Designing a minibinder for an iron-molybdenum cofactor biosynthesis domain

A tyrosine on a helix of the target is the landmark of this site, meeting both a loop and a helix of the 78-residue starting minibinder. The target is a dinitrogenase iron-molybdenum cofactor biosynthesis domain-containing protein from the TACK group. All structures and binding outcomes here are computed, and none has been tested by experiment.

Target sequence: MRIIIPVYNEYGLNAQICDHFGRTPYFEIIDLDQNGKIIKQSTVSSPGEHFCEGIDFLLNLKPDFMIAQGMGQRVIQNFQNARIAILRTSANLVKDAIQQYTRGELVELTEGCHQTKHQ

Starting binder: DEELRRVTRRALRRYERYEPGDEELARAIEELLDEMERLVGDPAGVEGFYIRNARYALRQNNAGQFPFALNRLLERLQ

The predicted pose of the binder on its target:
């Protein structure tokens, strides 16, 4: 199974999760086996100004889940239309979010933030 | 898939009567979750996640999250 996570840097499992999905410079791609063990990890660059052009590049990577700290409502709708659930994390590092996933401690992100982004 | 859906619905029905501290019913629900984990093809995958999420919700006494997780599982099995 495959999880994709927006990240600020290229430090693999120690990469910092990006809280601005539309402005993320990179994505971390994590493949898990049936026991939840990481069997493959790779980092890809975000396609420049593609933050505003949609998610087709990510859909072509065939994620089973996205994990993110937050996401705009339009982007959430696009993933929902593609039947890809987004799991919300409060973790700062990729490895910690994957641990939360394997423990079942993440909840699905179904609506974007309705508050201003001052938090 | 049909048997997994059946066991999932049974777990939801048992949870309707669940109150925190009912150790016998909690144990019965845990056994249904264990059976569901045996029935999934990829326990680390999407369906397995919702089972683990429901188990976590049961143990945390999160009454809203348990039925949400298992209903999402049922939607994915359609």
């Amino acid at each position: 199974m495959r999880i994709i996570i927006p990240v600020y840097n290229e430090y693999g499992l120690n990469a910092q999760i990006c809280d601005h999905f539309g402005r993320t410079p990179y994505f971390e791609i994590i493949d898990l086996d049936q026991n939840g063990k990481i069997i493959k990890q790779s980092t890809v660059s975000s396609p420049g100004e593609h933050f505003c052009e949609g998610i087709d590049f990510l859909l072509n990577l065939k994620p089973d889940f996205m994990i993110a700290q937050g996401m705009g409502q339009r982007v959430i709708q696009n993933f929902q239309n593609a039947r890809i659930a987004i799991l919300r994390t409060s973790a700062n590092l990729v490895k910690d979010a994957i641990q939360q996933y394997t423990r079942g401690e993440l909840v699905e992100l179904t609506e974007g933030c309705h508050q201003t982004k001052h938090q | 898939d049909e048997e997994l859906r059946r066991v999932t619905r049974r777990a939801l029905r048992r949870y309707e009567r669940y109150e925190p501290g009912d150790e016998e019913l909690a144990r019965a629900i845990e056994e249904l979750l264990d059976e569901m984990e045996r029935l999934v093809g990829d326990p680390a995958g999407v369906e397995g996640f919702y089972i683990r999420n429901a188990r976590y919700a049961l143990r945390q006494n999160n009454a809203g999250q348990f039925p949400f997780a298992l209903n999402r599982l049922l939607e994915r099995l359609q």

The binder approaches with its loop around A44, helix 3 and helix 4. Each step makes substitutions in the best design so far and is compared with it.

What happens with A44→L in the loop and R72→M in helix 4? Prediction: computed binding goes down sharply. Leucine extends the packing from target Q34 to N35, G36 and T102, but methionine cannot keep arginine's salt bridge to target E108. The lost charge pair may outweigh the added packing.

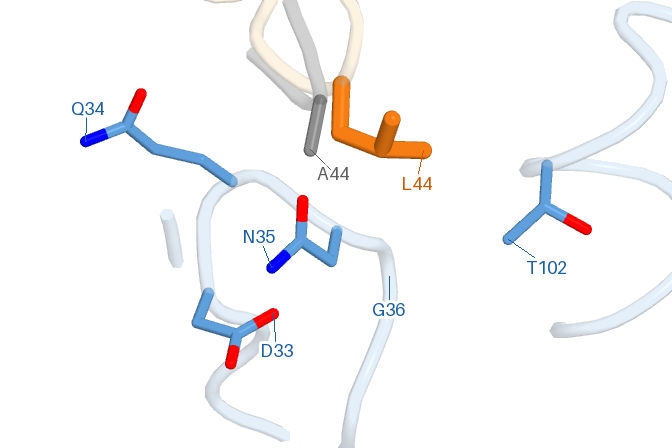
Binder A44→L near target Q34, N35 and T102, with the old side chain gray, the new one orange and target residues blue. Each close-up shows one of several predicted models, with close polar atoms joined by dashes; the text goes by what most predictions agree on, which may be fewer bonds.

How do V46→F in helix 3 and E75→Q in helix 4 fare? Prediction: the variant underperforms in silico. Valine rests against target D64 and F65, whereas phenylalanine keeps only F65, and position 75 loses a faint contact with target R83. Binder R52 and R76 also lose hydrogen bonds, perhaps because the larger ring shifts the fit.

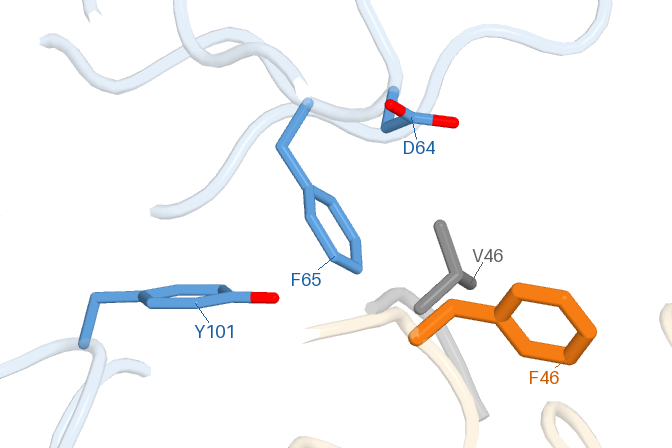
Binder V46→F beside target D64, F65 and Y101.

What if helix 3 takes R52→H and Y56→H? Prediction: computed binding goes far down. R52 hydrogen-bonds to the backbone of target Y101 and T102, and Y56 lies against target E105. Both histidines merely graze target G104, suggesting that they lack the reach.

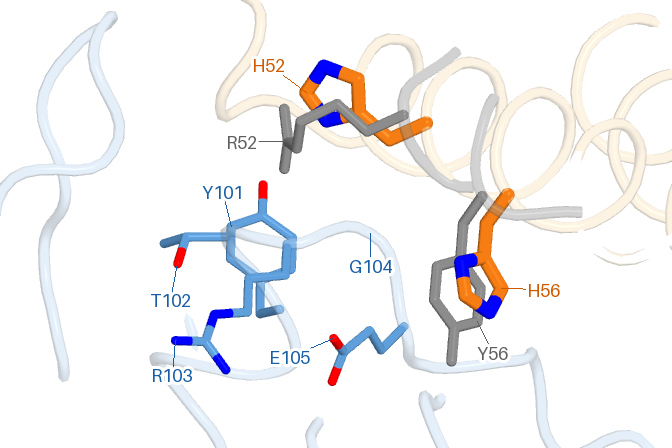
Binder R52→H and Y56→H facing target Y101 through E105.

And D42→V in the loop, together with R52→Y? Prediction: the variant underperforms by a wide margin in silico. It has no reliable placement, so its contacts are unknown. D42 only skims the target to begin with, making the removal of arginine's hydrogen-bonding group the likelier cause.

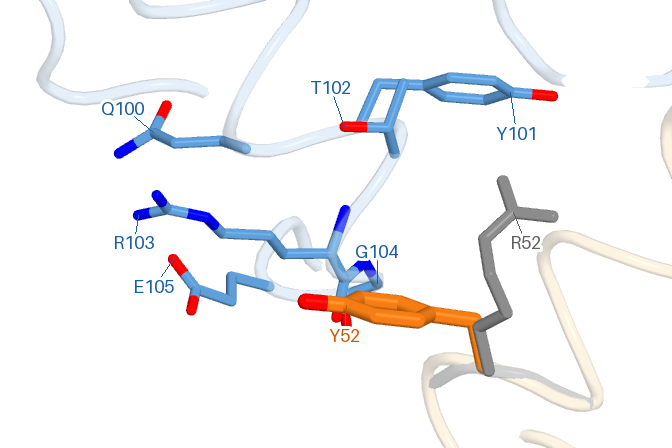
Binder R52→Y, laid onto the earlier design's pose, near target Y101 and T102.

What follows from N53→H and Y56→N in helix 3? Prediction: modelled affinity is much lower, and the binder's position is uncertain. The original N53 hydrogen-bonds to the backbone of target G104 and L106. Its small amide can both donate and accept, in a geometry histidine may not match, though removing the tyrosine from target E105 could also matter.

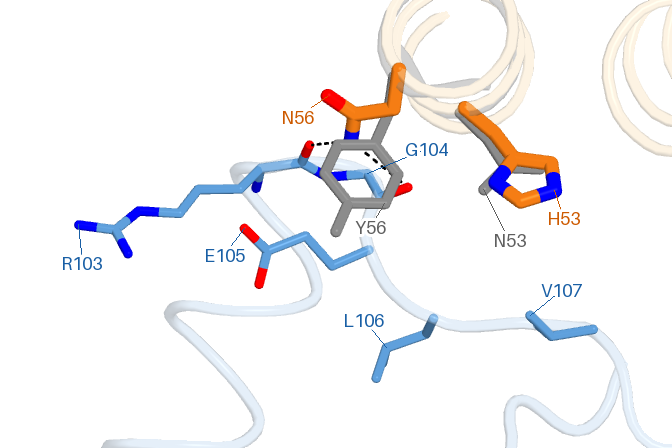
Binder N53→H and Y56→N alongside target G104, E105 and L106.

Where do R52→Q and, in helix 4, F68→W lead? Prediction: computed binding goes down steeply, with no dependable bound arrangement. Glutamine is neutral and shorter than arginine, so it may fail to span the backbone of target Y101 and T102. Tryptophan meanwhile adds bulk where F68 meets target E108.

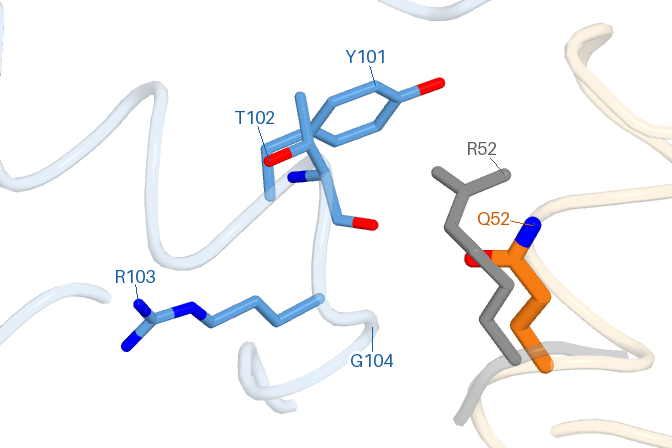
Binder R52→Q near target Y101, T102 and G104.

What about D42→E with R76→Y in helix 4? Prediction: modelled affinity falls a long way, and the binder cannot be placed with confidence. Position 42 keeps its charge, while tyrosine replaces an arginine that hydrogen-bonds to the backbone of target R83. These contacts do not readily explain so large a drop.

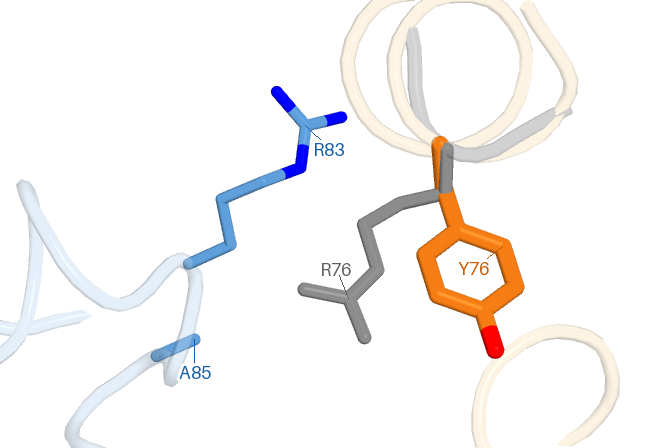
Binder R76→Y, superimposed on the earlier design's pose, near target R83 and A85.

How does the design respond to N53→G and R76→K? Prediction: it underperforms heavily in silico. Glycine has no side chain to bond with target G104 and L106, and lysine only brushes target R83. Binder Y50 also leaves target F65. A new backbone bond from binder A44 to target Q34 apparently cannot compensate.

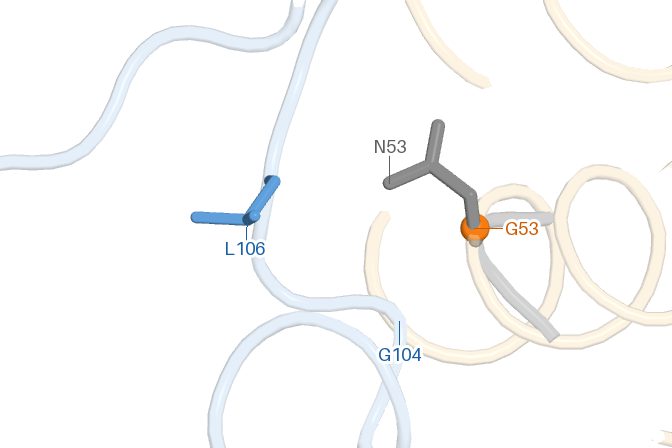
Binder N53→G opposite target G104 and L106.

What do Y50→E and N53→R do in helix 3? Prediction: modelled affinity is far lower, and no trustworthy pose emerges. Y50 ordinarily leans on target F65 and hydrogen-bonds to target E108. A glutamate there plausibly repels E108, and arginine may be too long for asparagine's backbone bonds.

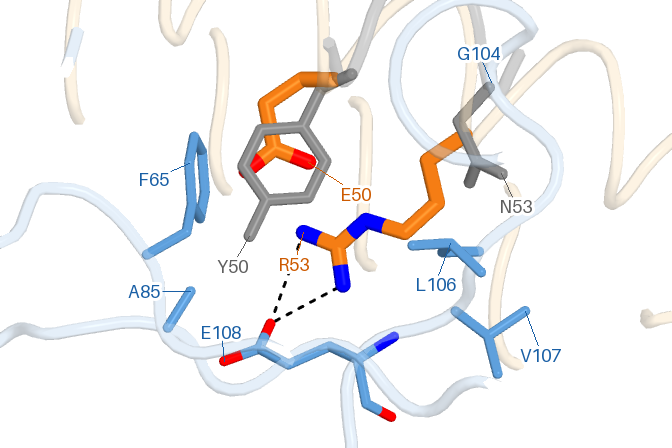
Binder Y50→E and N53→R with target F65, G104, L106 and E108.

What if the loop takes D42→T and G45→M? Prediction: computed binding goes down markedly. Both new side chains touch target Q34, but the backbone hydrogen bond from binder G45 to target Y101 disappears. Glycine may allow a close approach that a side chain obstructs.

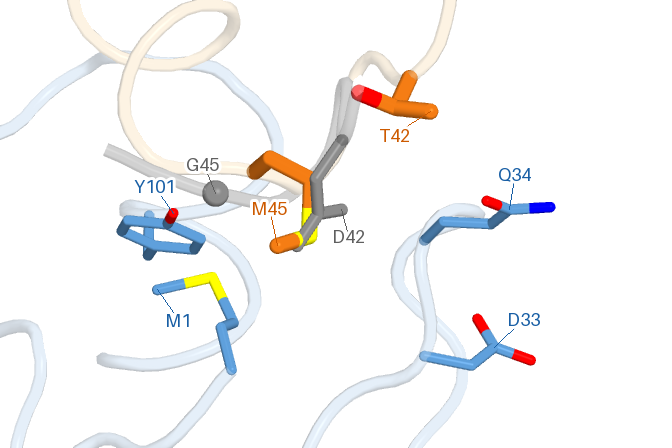
Binder D42→T and G45→M near target M1, Q34 and Y101.

How does G45→K fare alongside E75→D? Prediction: modelled affinity falls sharply. D75 gains a backbone hydrogen bond with target R83, but lysine scarcely reaches target M1, and binder positions 44, 45 and 52 all lose their hydrogen bonds to target Y101. This again suggests little room at position 45.

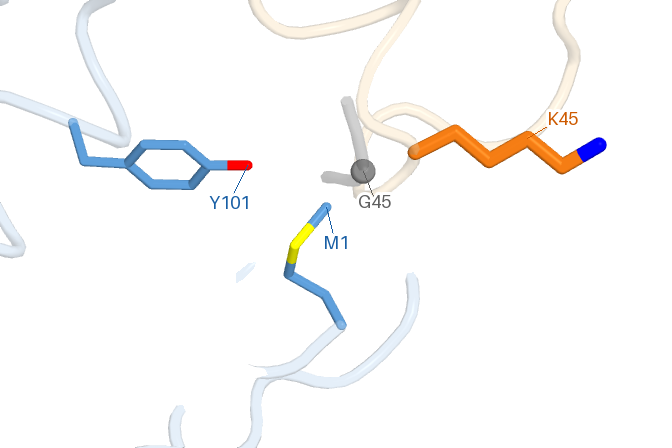
Binder G45→K with target M1 and Y101.

What comes of Y50→A and F68→D? Prediction: the variant greatly underperforms in silico. Neither new residue holds a steady contact, so position 50 gives up target F65, and both positions give up target E108. Alanine is probably too short, and aspartate brings a like charge toward that glutamate.

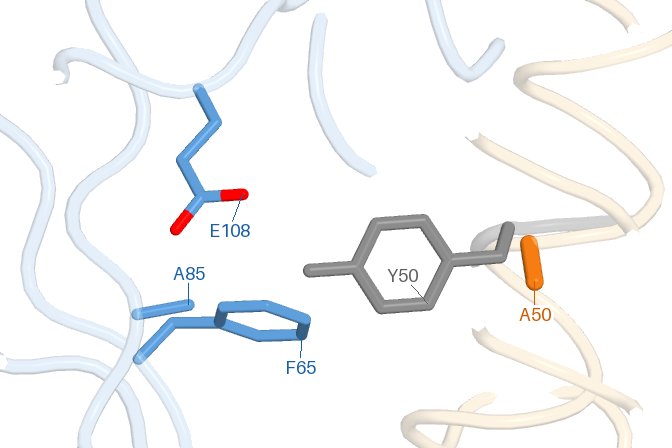
Binder Y50→A facing target F65, A85 and E108.

What happens with F49→W and Y50→F in helix 3? Prediction: computed binding goes far down. Tryptophan stays among target F65, L87, Y101 and L106 but loses G104. F50 lacks the hydroxyl that bonds to target E108 and slips off target F65. Binder G45 and R52 lose their bonds to target Y101, so the bigger ring may be displacing the helix.

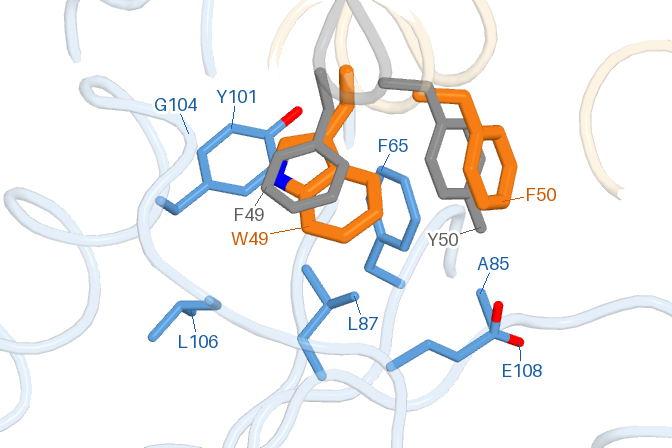
Binder F49→W and Y50→F among target F65, L87, Y101 and E108.

And Y50→R, with N62→E in a binder loop? Prediction: modelled affinity rises, and both substitutions enter the best design so far. Arginine keeps the packing against target F65 and replaces the hydrogen bond to target E108 with a salt bridge. Binder A44 gains a backbone bond to target Q34 and binder F68 reaches target T110, although R76 lets go of target R83. Position 62 has no steady contact before or after, so arginine is the likelier contributor, but the step does not isolate it.

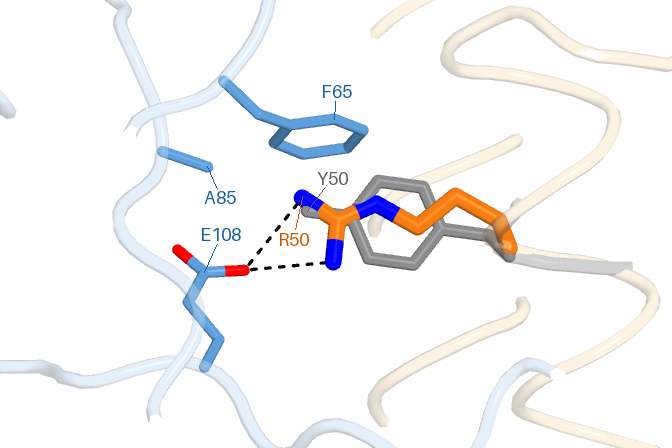
Binder Y50→R beside target F65, A85 and E108.

On this new background, what do R50→Q and R52→N do? Prediction: computed binding goes down steeply, leaving the pose unresolved. Neutral glutamine cannot form the salt bridge with target E108, and asparagine probably falls short of the backbone of target Y101 and T102.

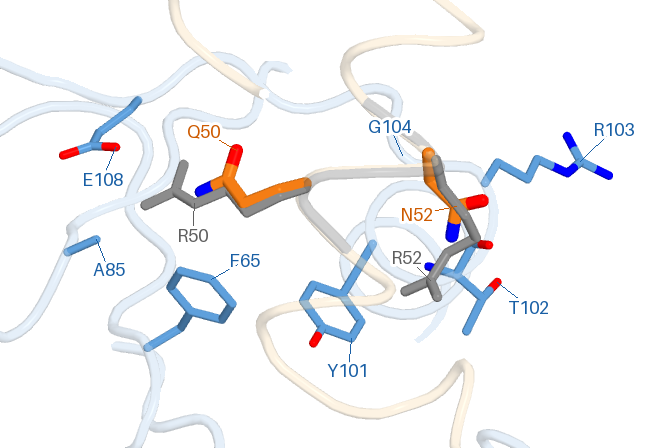
Binder R50→Q and R52→N, laid onto the earlier design's pose, near target Y101, T102 and E108.

How do P43→F in the loop and F49→Y compare? Prediction: the variant outperforms in silico and becomes the best design so far. Where proline only grazes target Q34, phenylalanine pairs with it backbone to backbone and rests on target N35 and T102. Unlike proline, it has a backbone NH to donate. Y49 preserves the old ring's packing and adds a hydrogen bond to the backbone of target L106. Either substitution, or both, could account for the gain.

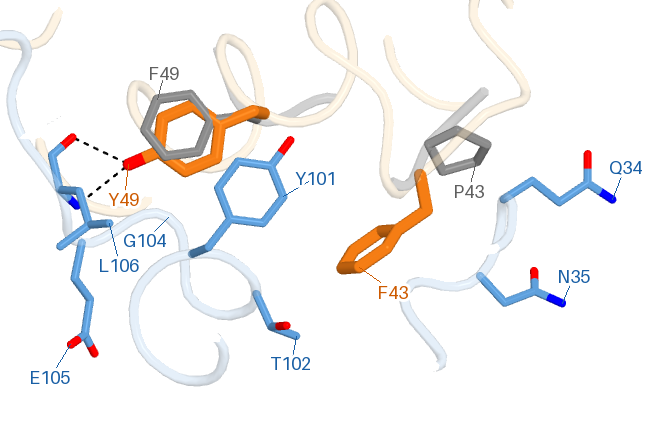
Binder P43→F and F49→Y with target Q34, N35, T102 and L106.

What is the effect of N53→Y and F68→M? Prediction: modelled affinity is lower. Tyrosine lies along target E105, L106 and V107 but forfeits asparagine's backbone hydrogen bonds, while methionine loses the contacts with target E108 and T110. The new packing seems too little to repay these losses.

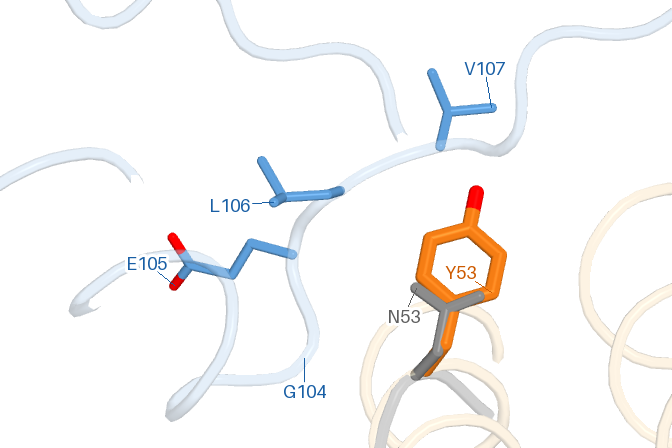
Binder N53→Y along target G104 through V107.

What if helix 3 carries V46→P and Y56→R? Prediction: computed binding goes down. Proline touches target D64 as well as F65, and arginine keeps target E105 but loses G104. A flat ring may suit that target loop better, or proline may strain the binder's backbone; the contacts do not settle it.

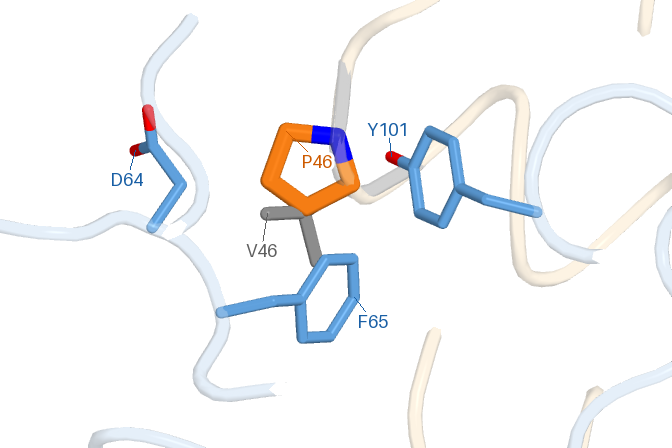
Binder V46→P near target D64, F65 and Y101.

Where do F43→W and F68→Y leave the design? Prediction: modelled affinity is about the same, and neither substitution is kept. Tryptophan retains the old contacts and adds target G36, while tyrosine hydrogen-bonds to target E108 but loses T110. Binder A44 also parts from target L32, so gains and losses may cancel.

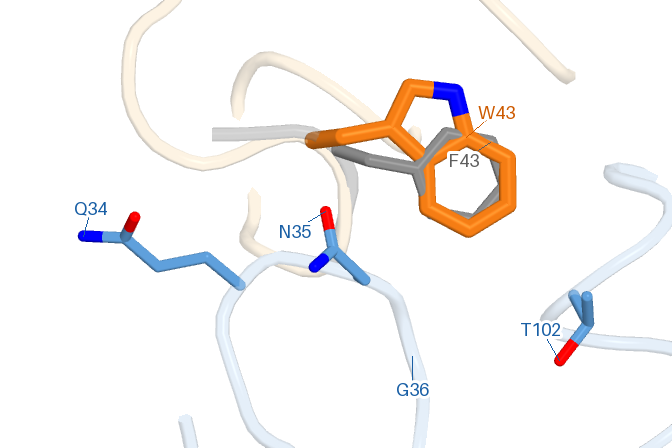
Binder F43→W beside target Q34, N35, G36 and T102.

The best design overall carries P43→F, F49→Y, Y50→R and N62→E, and its predicted affinity is far higher than that of the start.

Final binder: DEELRRVTRRALRRYERYEPGDEELARAIEELLDEMERLVGDFAGVEGYRIRNARYALRQNEAGQFPFALNRLLERLQ

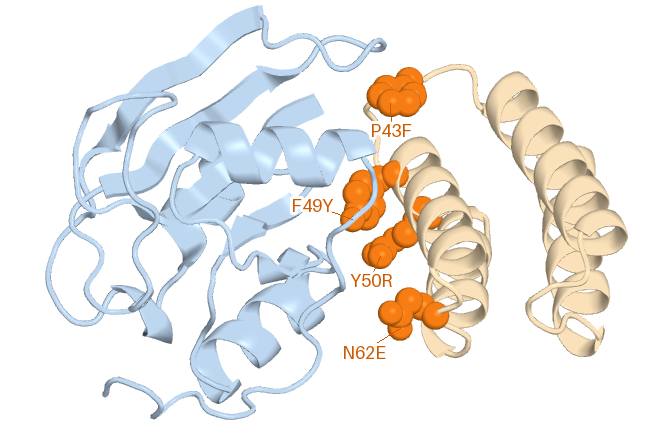
The whole final complex, with the target pale blue, the binder pale orange and side chains that differ from the start as orange spheres.

What, then, does this target want from a binder? In the loop, the predictions favor an aromatic residue at 43 and small residues at 44 and 45, with backbone hydrogen bonds to target Q34 and Y101. In helix 3 they favor valine at 46 against target F65, and tyrosine at 49 in the hydrophobic patch of target F65, L87, Y101 and L106. Arginine at 52 and asparagine at 53 bond to the target's backbone from Y101 to L106, with tyrosine at 56 lying alongside. Around target E108, the favored set is arginine at 50 and 72 and phenylalanine or tyrosine at 68.

The predictions disfavor acidic residues facing target E108, long side chains at binder position 45, larger rings at 46 or 49, and every tested replacement of binder R52 or N53. Because the substitutions come in pairs, these preferences are inferences, but they share a lesson: in these models, extra packing seldom makes up for lost hydrogen bonds to the target between Y101 and L106.